Scientist: The target is a YdhG-like domain-containing protein from the Terrabacteria group.

Target sequence: MRMPTYDLNGKWLVHFAGFKNHIGFYPQPEGIAAFKDKLSGYKTSKGAVQFPHNKPLPIDLIREIVRFRVDEQNKLLKLTDS

Starting minibinder: MLQFVIDLSGDLIEDTDNRRVKRRFRRIRRIAERYLDEGRDSERIVQRLLRNVKRVIRRALAKGYLDFPGAREFLAQHQ

All structures and effects on binding here are computed, not measured.

Tell me what Q3E, D15W and P69D together do to affinity for the target.

Colleague: They lower predicted affinity sharply. In the starting design, the binder's Gln3 rests against target Pro29 and Lys46, while its Asp15 and Pro69 both touch target Phe19 and Lys20. The variant has no reliable placement, so its contacts cannot show which substitution is responsible. The starting design remains the parent.

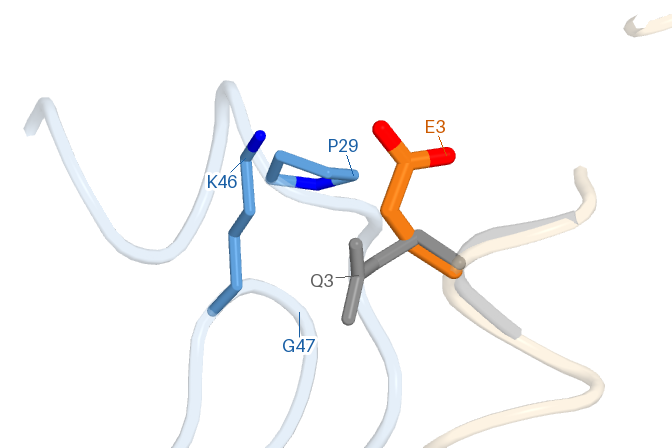
Q3E overlaid on the earlier pose near target Pro29 and Lys46, with the old side chain gray, the new one orange and target residues blue. These views use one predicted model apiece and draw its polar contacts as dashes; the text goes by what most predictions agree on, which may be fewer bonds.

Scientist: Choose one label for D15E with E38R: beneficial, detrimental or neutral.

Colleague: Beneficial, by prediction, and this becomes the parent. On the binder's first helix, Glu15 keeps the packing on target Phe19 and the hydrogen bond to the Lys20 backbone, though it stops packing against Lys20. Binder position 38 makes no lasting contact either way. The binder's Gly70 gains a backbone hydrogen bond with target Gly18, so the longer acid may let the neighboring loop settle, but neither substitution is tested alone.

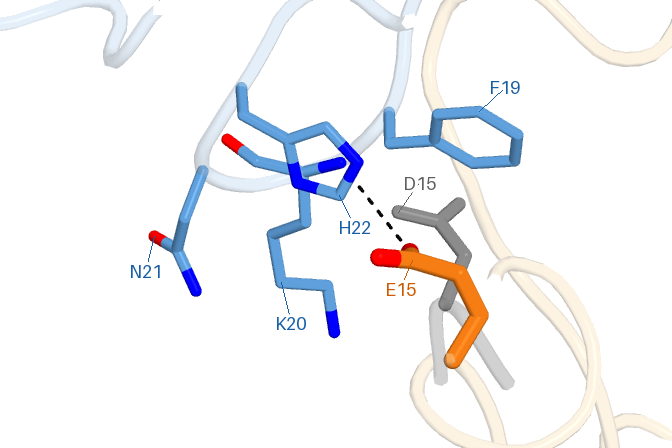
D15E beside target Phe19, Lys20 and His22.

Scientist: Is binding gained or reduced with Q3Y, E14D and P69D?

Colleague: Predicted binding is reduced, so the parent stays. The binder's Tyr3 touches the same target residues as Gln3. But Asp14, a carbon shorter than glutamate, loses the salt bridge to target Lys43 and the hydrogen bond to Gln50. The binder's Asp69 also gives up proline's packing on target Phe19 and Lys20. Either loss could matter.

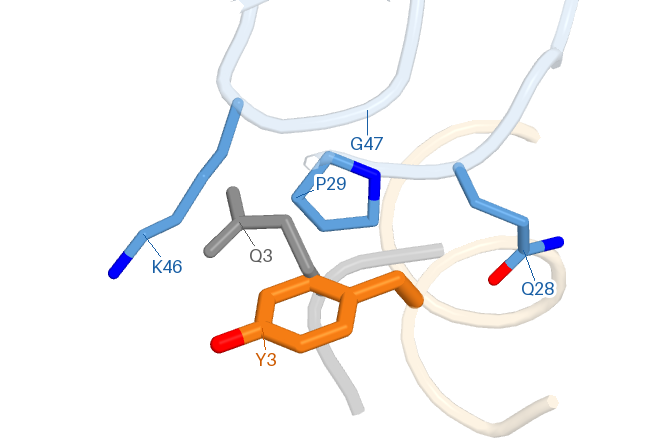
Q3Y near target Pro29 and Lys46.

Scientist: What do I31R, E43P and R72D do to affinity?

Colleague: They raise predicted affinity, and all are carried forward. None of these binder positions contacts the target steadily, before or after. Elsewhere, the binder's Asp67 gains a salt bridge with target Lys20, and its Phe68 reaches target Ala17, while Glu14 loses its salt bridge and Glu15 its hydrogen bond. The effect seems indirect; perhaps proline steadies the start of the third helix.

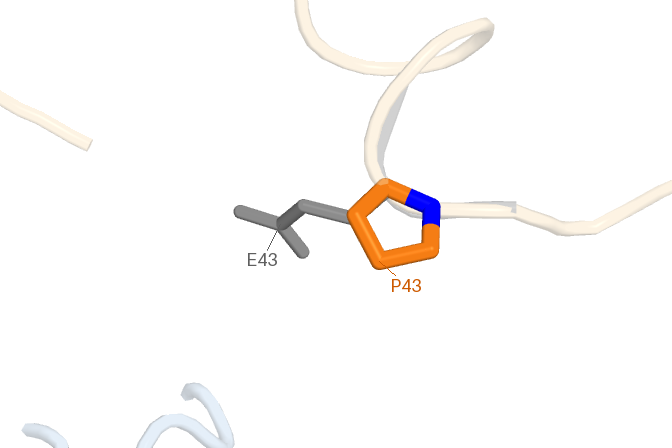
E43P with the old binder overlaid on the new pose, and no target residue near enough to draw.

Scientist: Which label fits D11E with P69A?

Colleague: Strongly detrimental, as modelled, and the parent stands. The binder's Glu11 keeps aspartate's hydrogen bonds to target Tyr26 and Gln50 and adds packing on Tyr26. Its Ala69, however, only grazes target Gly18 and Phe19. Losing proline's ring, which supplies both nonpolar surface and loop rigidity, is the likelier cost, though the longer acid may contribute.

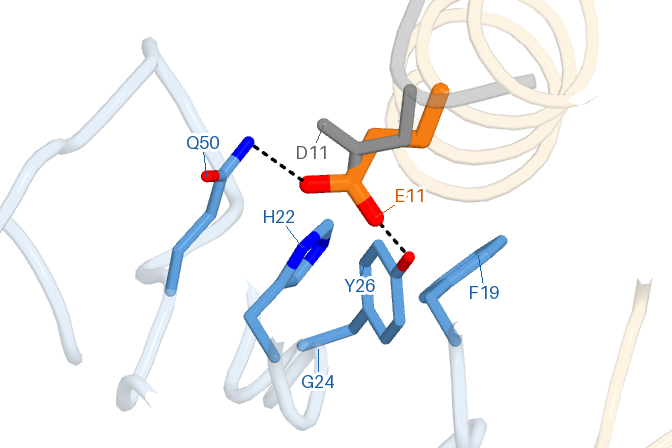
D11E among target Phe19, Tyr26 and Gln50.

Scientist: With E15W and A76E, is binding gained or reduced?

Colleague: Greatly reduced, in the prediction, so neither is kept. The binder's Trp15 touches target Lys20 as well as Phe19, while Glu76, like alanine, makes no steady contact. The binder shifts, losing hydrogen bonds from its Asp11 to target Gln50 and from its Gln77 to target Thr5. The bulky ring may not fit the parent's arrangement.

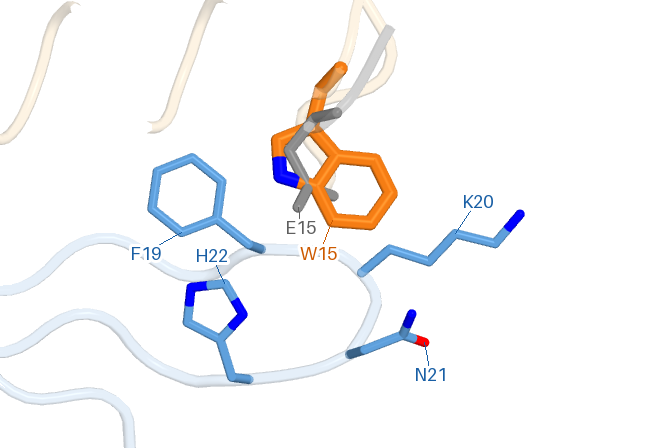
E15W next to target Phe19 and Lys20.

Scientist: Tell me how M1L, A76Q and Q79F affect affinity.

Colleague: They leave predicted affinity about unchanged, and the parent is retained. The binder's Leu1 lies against target Trp12 as methionine does, adding a backbone hydrogen bond to Gln28. Its Phe79 newly meets target Trp12 and His15, while position 76 stays out of contact. Meanwhile, the salt bridge from binder Asp67 to target Lys20 disappears, so gains and losses may cancel.

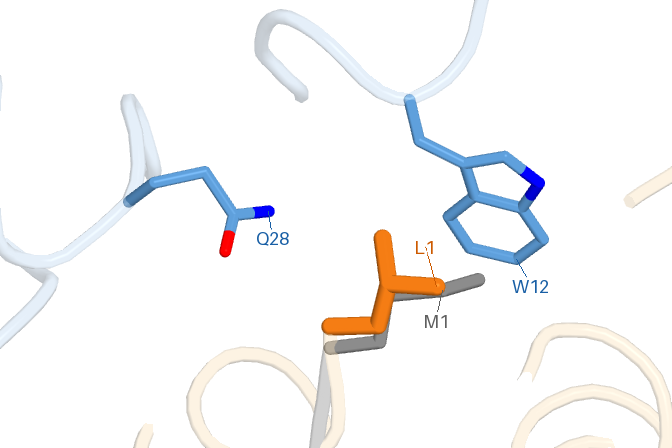
M1L by target Trp12 and Gln28.

Scientist: Are Q3N, F68L and A76Q together beneficial, detrimental or neutral?

Colleague: Heavily detrimental, as computed, and they are dropped. The binder's shorter Asn3 keeps target Pro29 but misses Lys46. Its Phe68 spans target Ala17, Gly18 and Phe19, whereas Leu68 reaches only Phe19, and the loop's Gly70 hydrogen bond and Asp67 salt bridge vanish. A broad ring probably covers this stretch better. Binder position 76 still makes no contact.

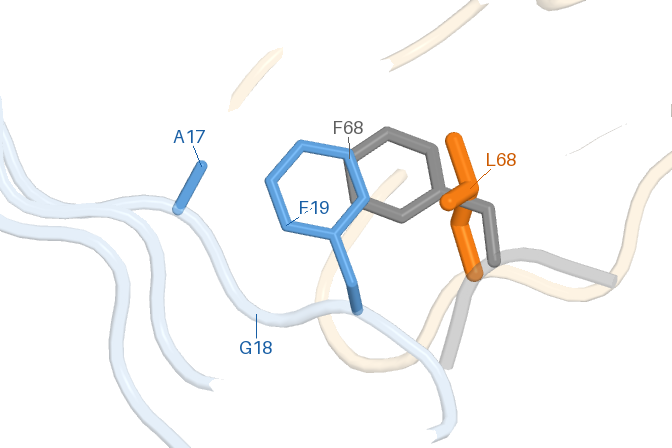
F68L facing target Ala17, Gly18 and Phe19.

Scientist: Is binding gained or reduced with F4M and L50A?

Colleague: Predicted binding is much reduced, leaving the parent in place. The binder's Phe4 sits against target Trp12, His15 and Tyr26, but Met4 misses Trp12. On the binder's third helix, shortening Leu50 to alanine also removes contact with that tryptophan. New hydrogen bonds from binder Gln77 apparently cannot make up for the lost hydrophobic cover.

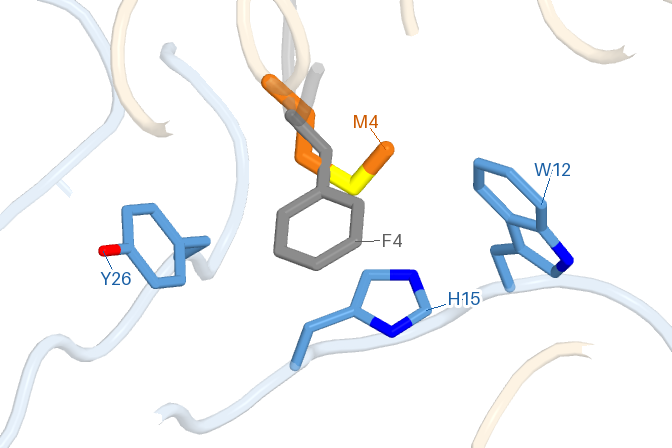
F4M among target Trp12, His15 and Tyr26.

Scientist: What happens to affinity with G70T and A76P?

Colleague: It is predicted to fall steeply, so the parent holds. The binder's Thr70 loses glycine's backbone hydrogen bond with target Gly18, and its Phe68 lets go of target Ala17 and Gly18. Glycine can adopt backbone angles that branched threonine cannot, which may explain this. Binder Pro76, though not in contact, could also disrupt the fourth helix.

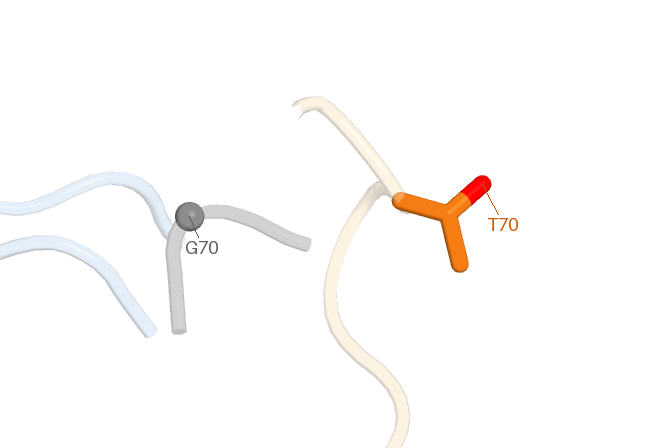
G70T with the old binder superimposed on the new pose, and no target residue within drawing range.

Scientist: Choose a label for S42T, V46A and R59A.

Colleague: Beneficial, according to the prediction, and this is the new parent. The binder's Ala46 touches target Trp12 as valine does, while positions 42 and 59 have no steady contact. Binder Met1 now reaches target Lys11, binder Phe74 meets target Ala17, and binder Gln77 hydrogen-bonds to the target's Phe16 backbone. Alanine is smaller and favors helices, so it may allow a closer fit, but the credit belongs to the group.

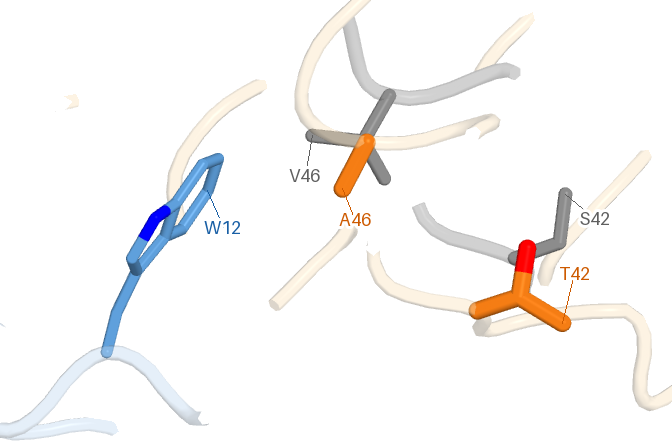
V46A and S42T, shown with target Trp12.

Scientist: Do Q47R and A71M bring gained or reduced binding?

Colleague: Markedly reduced, as modelled, and neither is adopted. The binder's Gln47 lies against target Trp12, whereas Arg47 forms a salt bridge with the target's Asp7. Binder Met71 just brushes target Gly18, where alanine has no steady contact. The binder moves and its Asp67 releases target Lys20, so the new charge pair may come at the expense of overall fit.

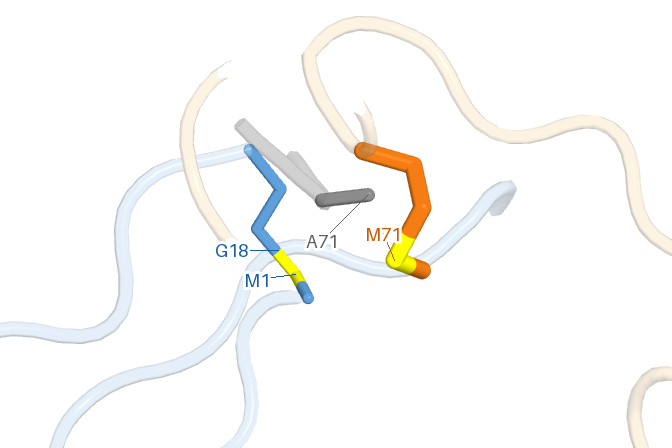
A71M near target Met1 and Gly18.

Scientist: Tell me what P69E, G70S and Q77H do to affinity.

Colleague: They lower predicted affinity greatly, and the parent is unchanged. The binder's Glu69 takes over the backbone hydrogen bond to target Gly18 but loses proline's packing, while its Ser70 only skims target Arg2. Binder His77 loses the bond to the target's Phe16 backbone. The pose shifts, with binder Asp72 pairing with target Arg2, which suggests that proline and glycine help hold the loop in register.

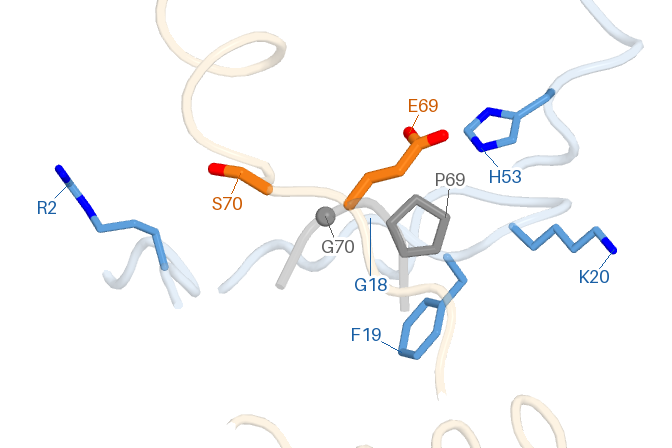
P69E and G70S near target Arg2, Gly18, Phe19 and Lys20.

Scientist: How would you label F4A, D11G and D67L?

Colleague: Severely detrimental, by prediction, so all are discarded. They remove the binder's ring against target Trp12, His15 and Tyr26, its hydrogen bond to Tyr26, and its charge partner for Lys20. Glycine may also weaken the first helix. No dependable pose emerges, so the individual costs are unknown.

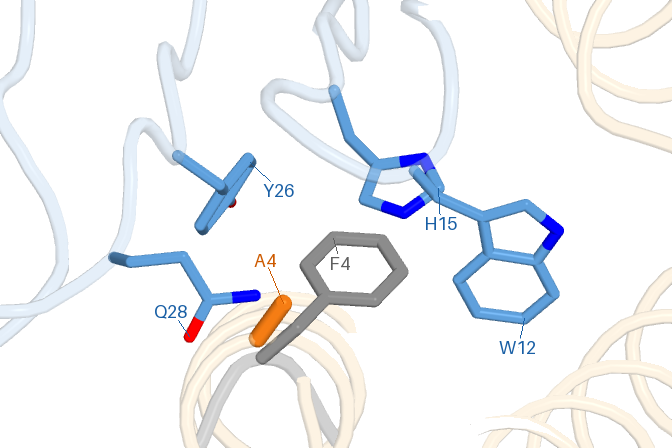
F4A beside target Trp12, His15 and Tyr26.

Scientist: Is binding gained or reduced with M1E, P43E and A46V?

Colleague: Substantially reduced, as computed, and the parent stays. The binder's Glu1 leaves target Lys11 and Trp12 and hardly reaches Gln28. Its position 43 only grazes target Gly10 either way, and its Val46 and Gln47 both lose Trp12. Since valine touches that tryptophan in earlier parents, the loss probably reflects the combination.

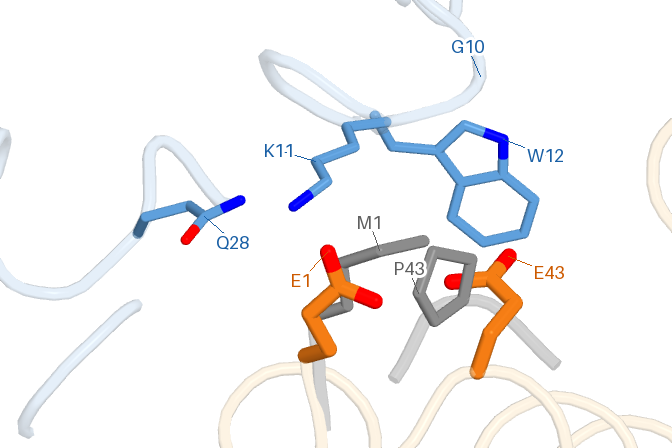
M1E and P43E around target Gly10, Lys11, Trp12 and Gln28.

Scientist: And what do M1E, D7N and H78N do to affinity?

Colleague: Predicted affinity drops a long way, so none is kept. Here the binder's Glu1 stays on target Trp12 and hydrogen-bonds to its backbone, but misses Lys11. Binder Asn7 keeps aspartate's packing on target Tyr26 and Ala48 and its bond to the Gly47 backbone, yet trades the Ser45 hydrogen bond for one to the Lys46 backbone. A carboxylate may suit this loop better than an amide, though Glu1 could share the blame. Binder position 78 remains out of contact.

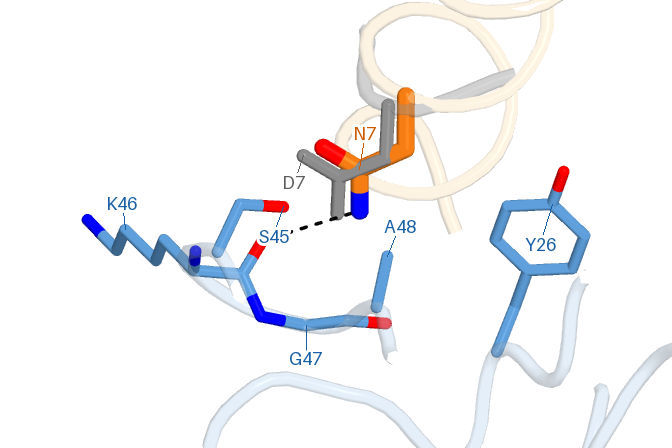
D7N against target Tyr26, Ser45, Lys46, Gly47 and Ala48.

Scientist: Choose one label for Q3F, E15R and Q79L.

Colleague: Strongly detrimental, as predicted binding goes, and the parent remains. There, binder Gln3 touches target Pro29 and Lys46, binder Glu15 touches target Phe19, and binder Gln79 has no steady partner. The variant cannot be placed reliably. Arginine near target Lys20 might be repelled, but there are no contacts to confirm that.

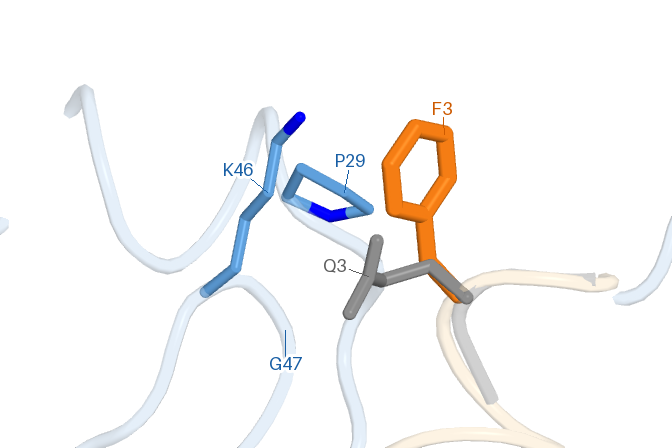
Q3F overlaid on the earlier pose near target Pro29 and Lys46.

Scientist: Which design comes out best overall?

Colleague: The one carrying D15E, I31R, E38R, S42T, E43P, V46A, R59A and R72D. Its modelled interface is confident, and its predicted binding is far better than the starting design's.

Final sequence: MLQFVIDLSGDLIEETDNRRVKRRFRRIRRRAERYLDRGRDTPRIAQRLLRNVKRVIRAALAKGYLDFPGADEFLAQHQ

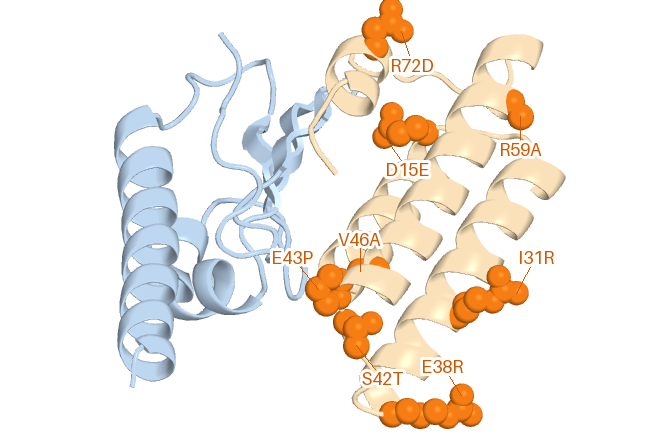
The final complex, with the target pale blue, the binder pale orange and side chains that differ from the start as orange spheres.

Scientist: So what does this target want from a binder?

Colleague: On the binder's first helix, the predictions favor aromatic Phe4 against target Trp12, His15 and Tyr26, and the short acids Asp7 and Asp11 for hydrogen bonds to target Ser45, Gly47 and Tyr26. Binder Gln3 covers target Pro29 and Lys46, while binder Leu12 and Glu15 meet target Phe19. Around target Trp12, they favor uncharged binder residues: Met1 or perhaps leucine, small Ala46, Gln47 and hydrophobic Leu50.

Along target Ala17 to Lys20, they favor a binder loop of acidic Asp67, aromatic Phe68, rigid Pro69 and Gly70, whose backbone pairs with target Gly18. Binder Phe74 and Gln77 extend that contact at target Ala17 and Phe16.

They disfavor tryptophan or arginine at binder position 15, glutamate at position 1, smaller side chains at 4, 50 and 68, and replacing Pro69 or Gly70. These substitutions all come in combinations, so each individual preference is an inference. The improved designs keep the central contacts and change mostly peripheral residues, while a new salt bridge or extra packing does not guarantee better predicted binding.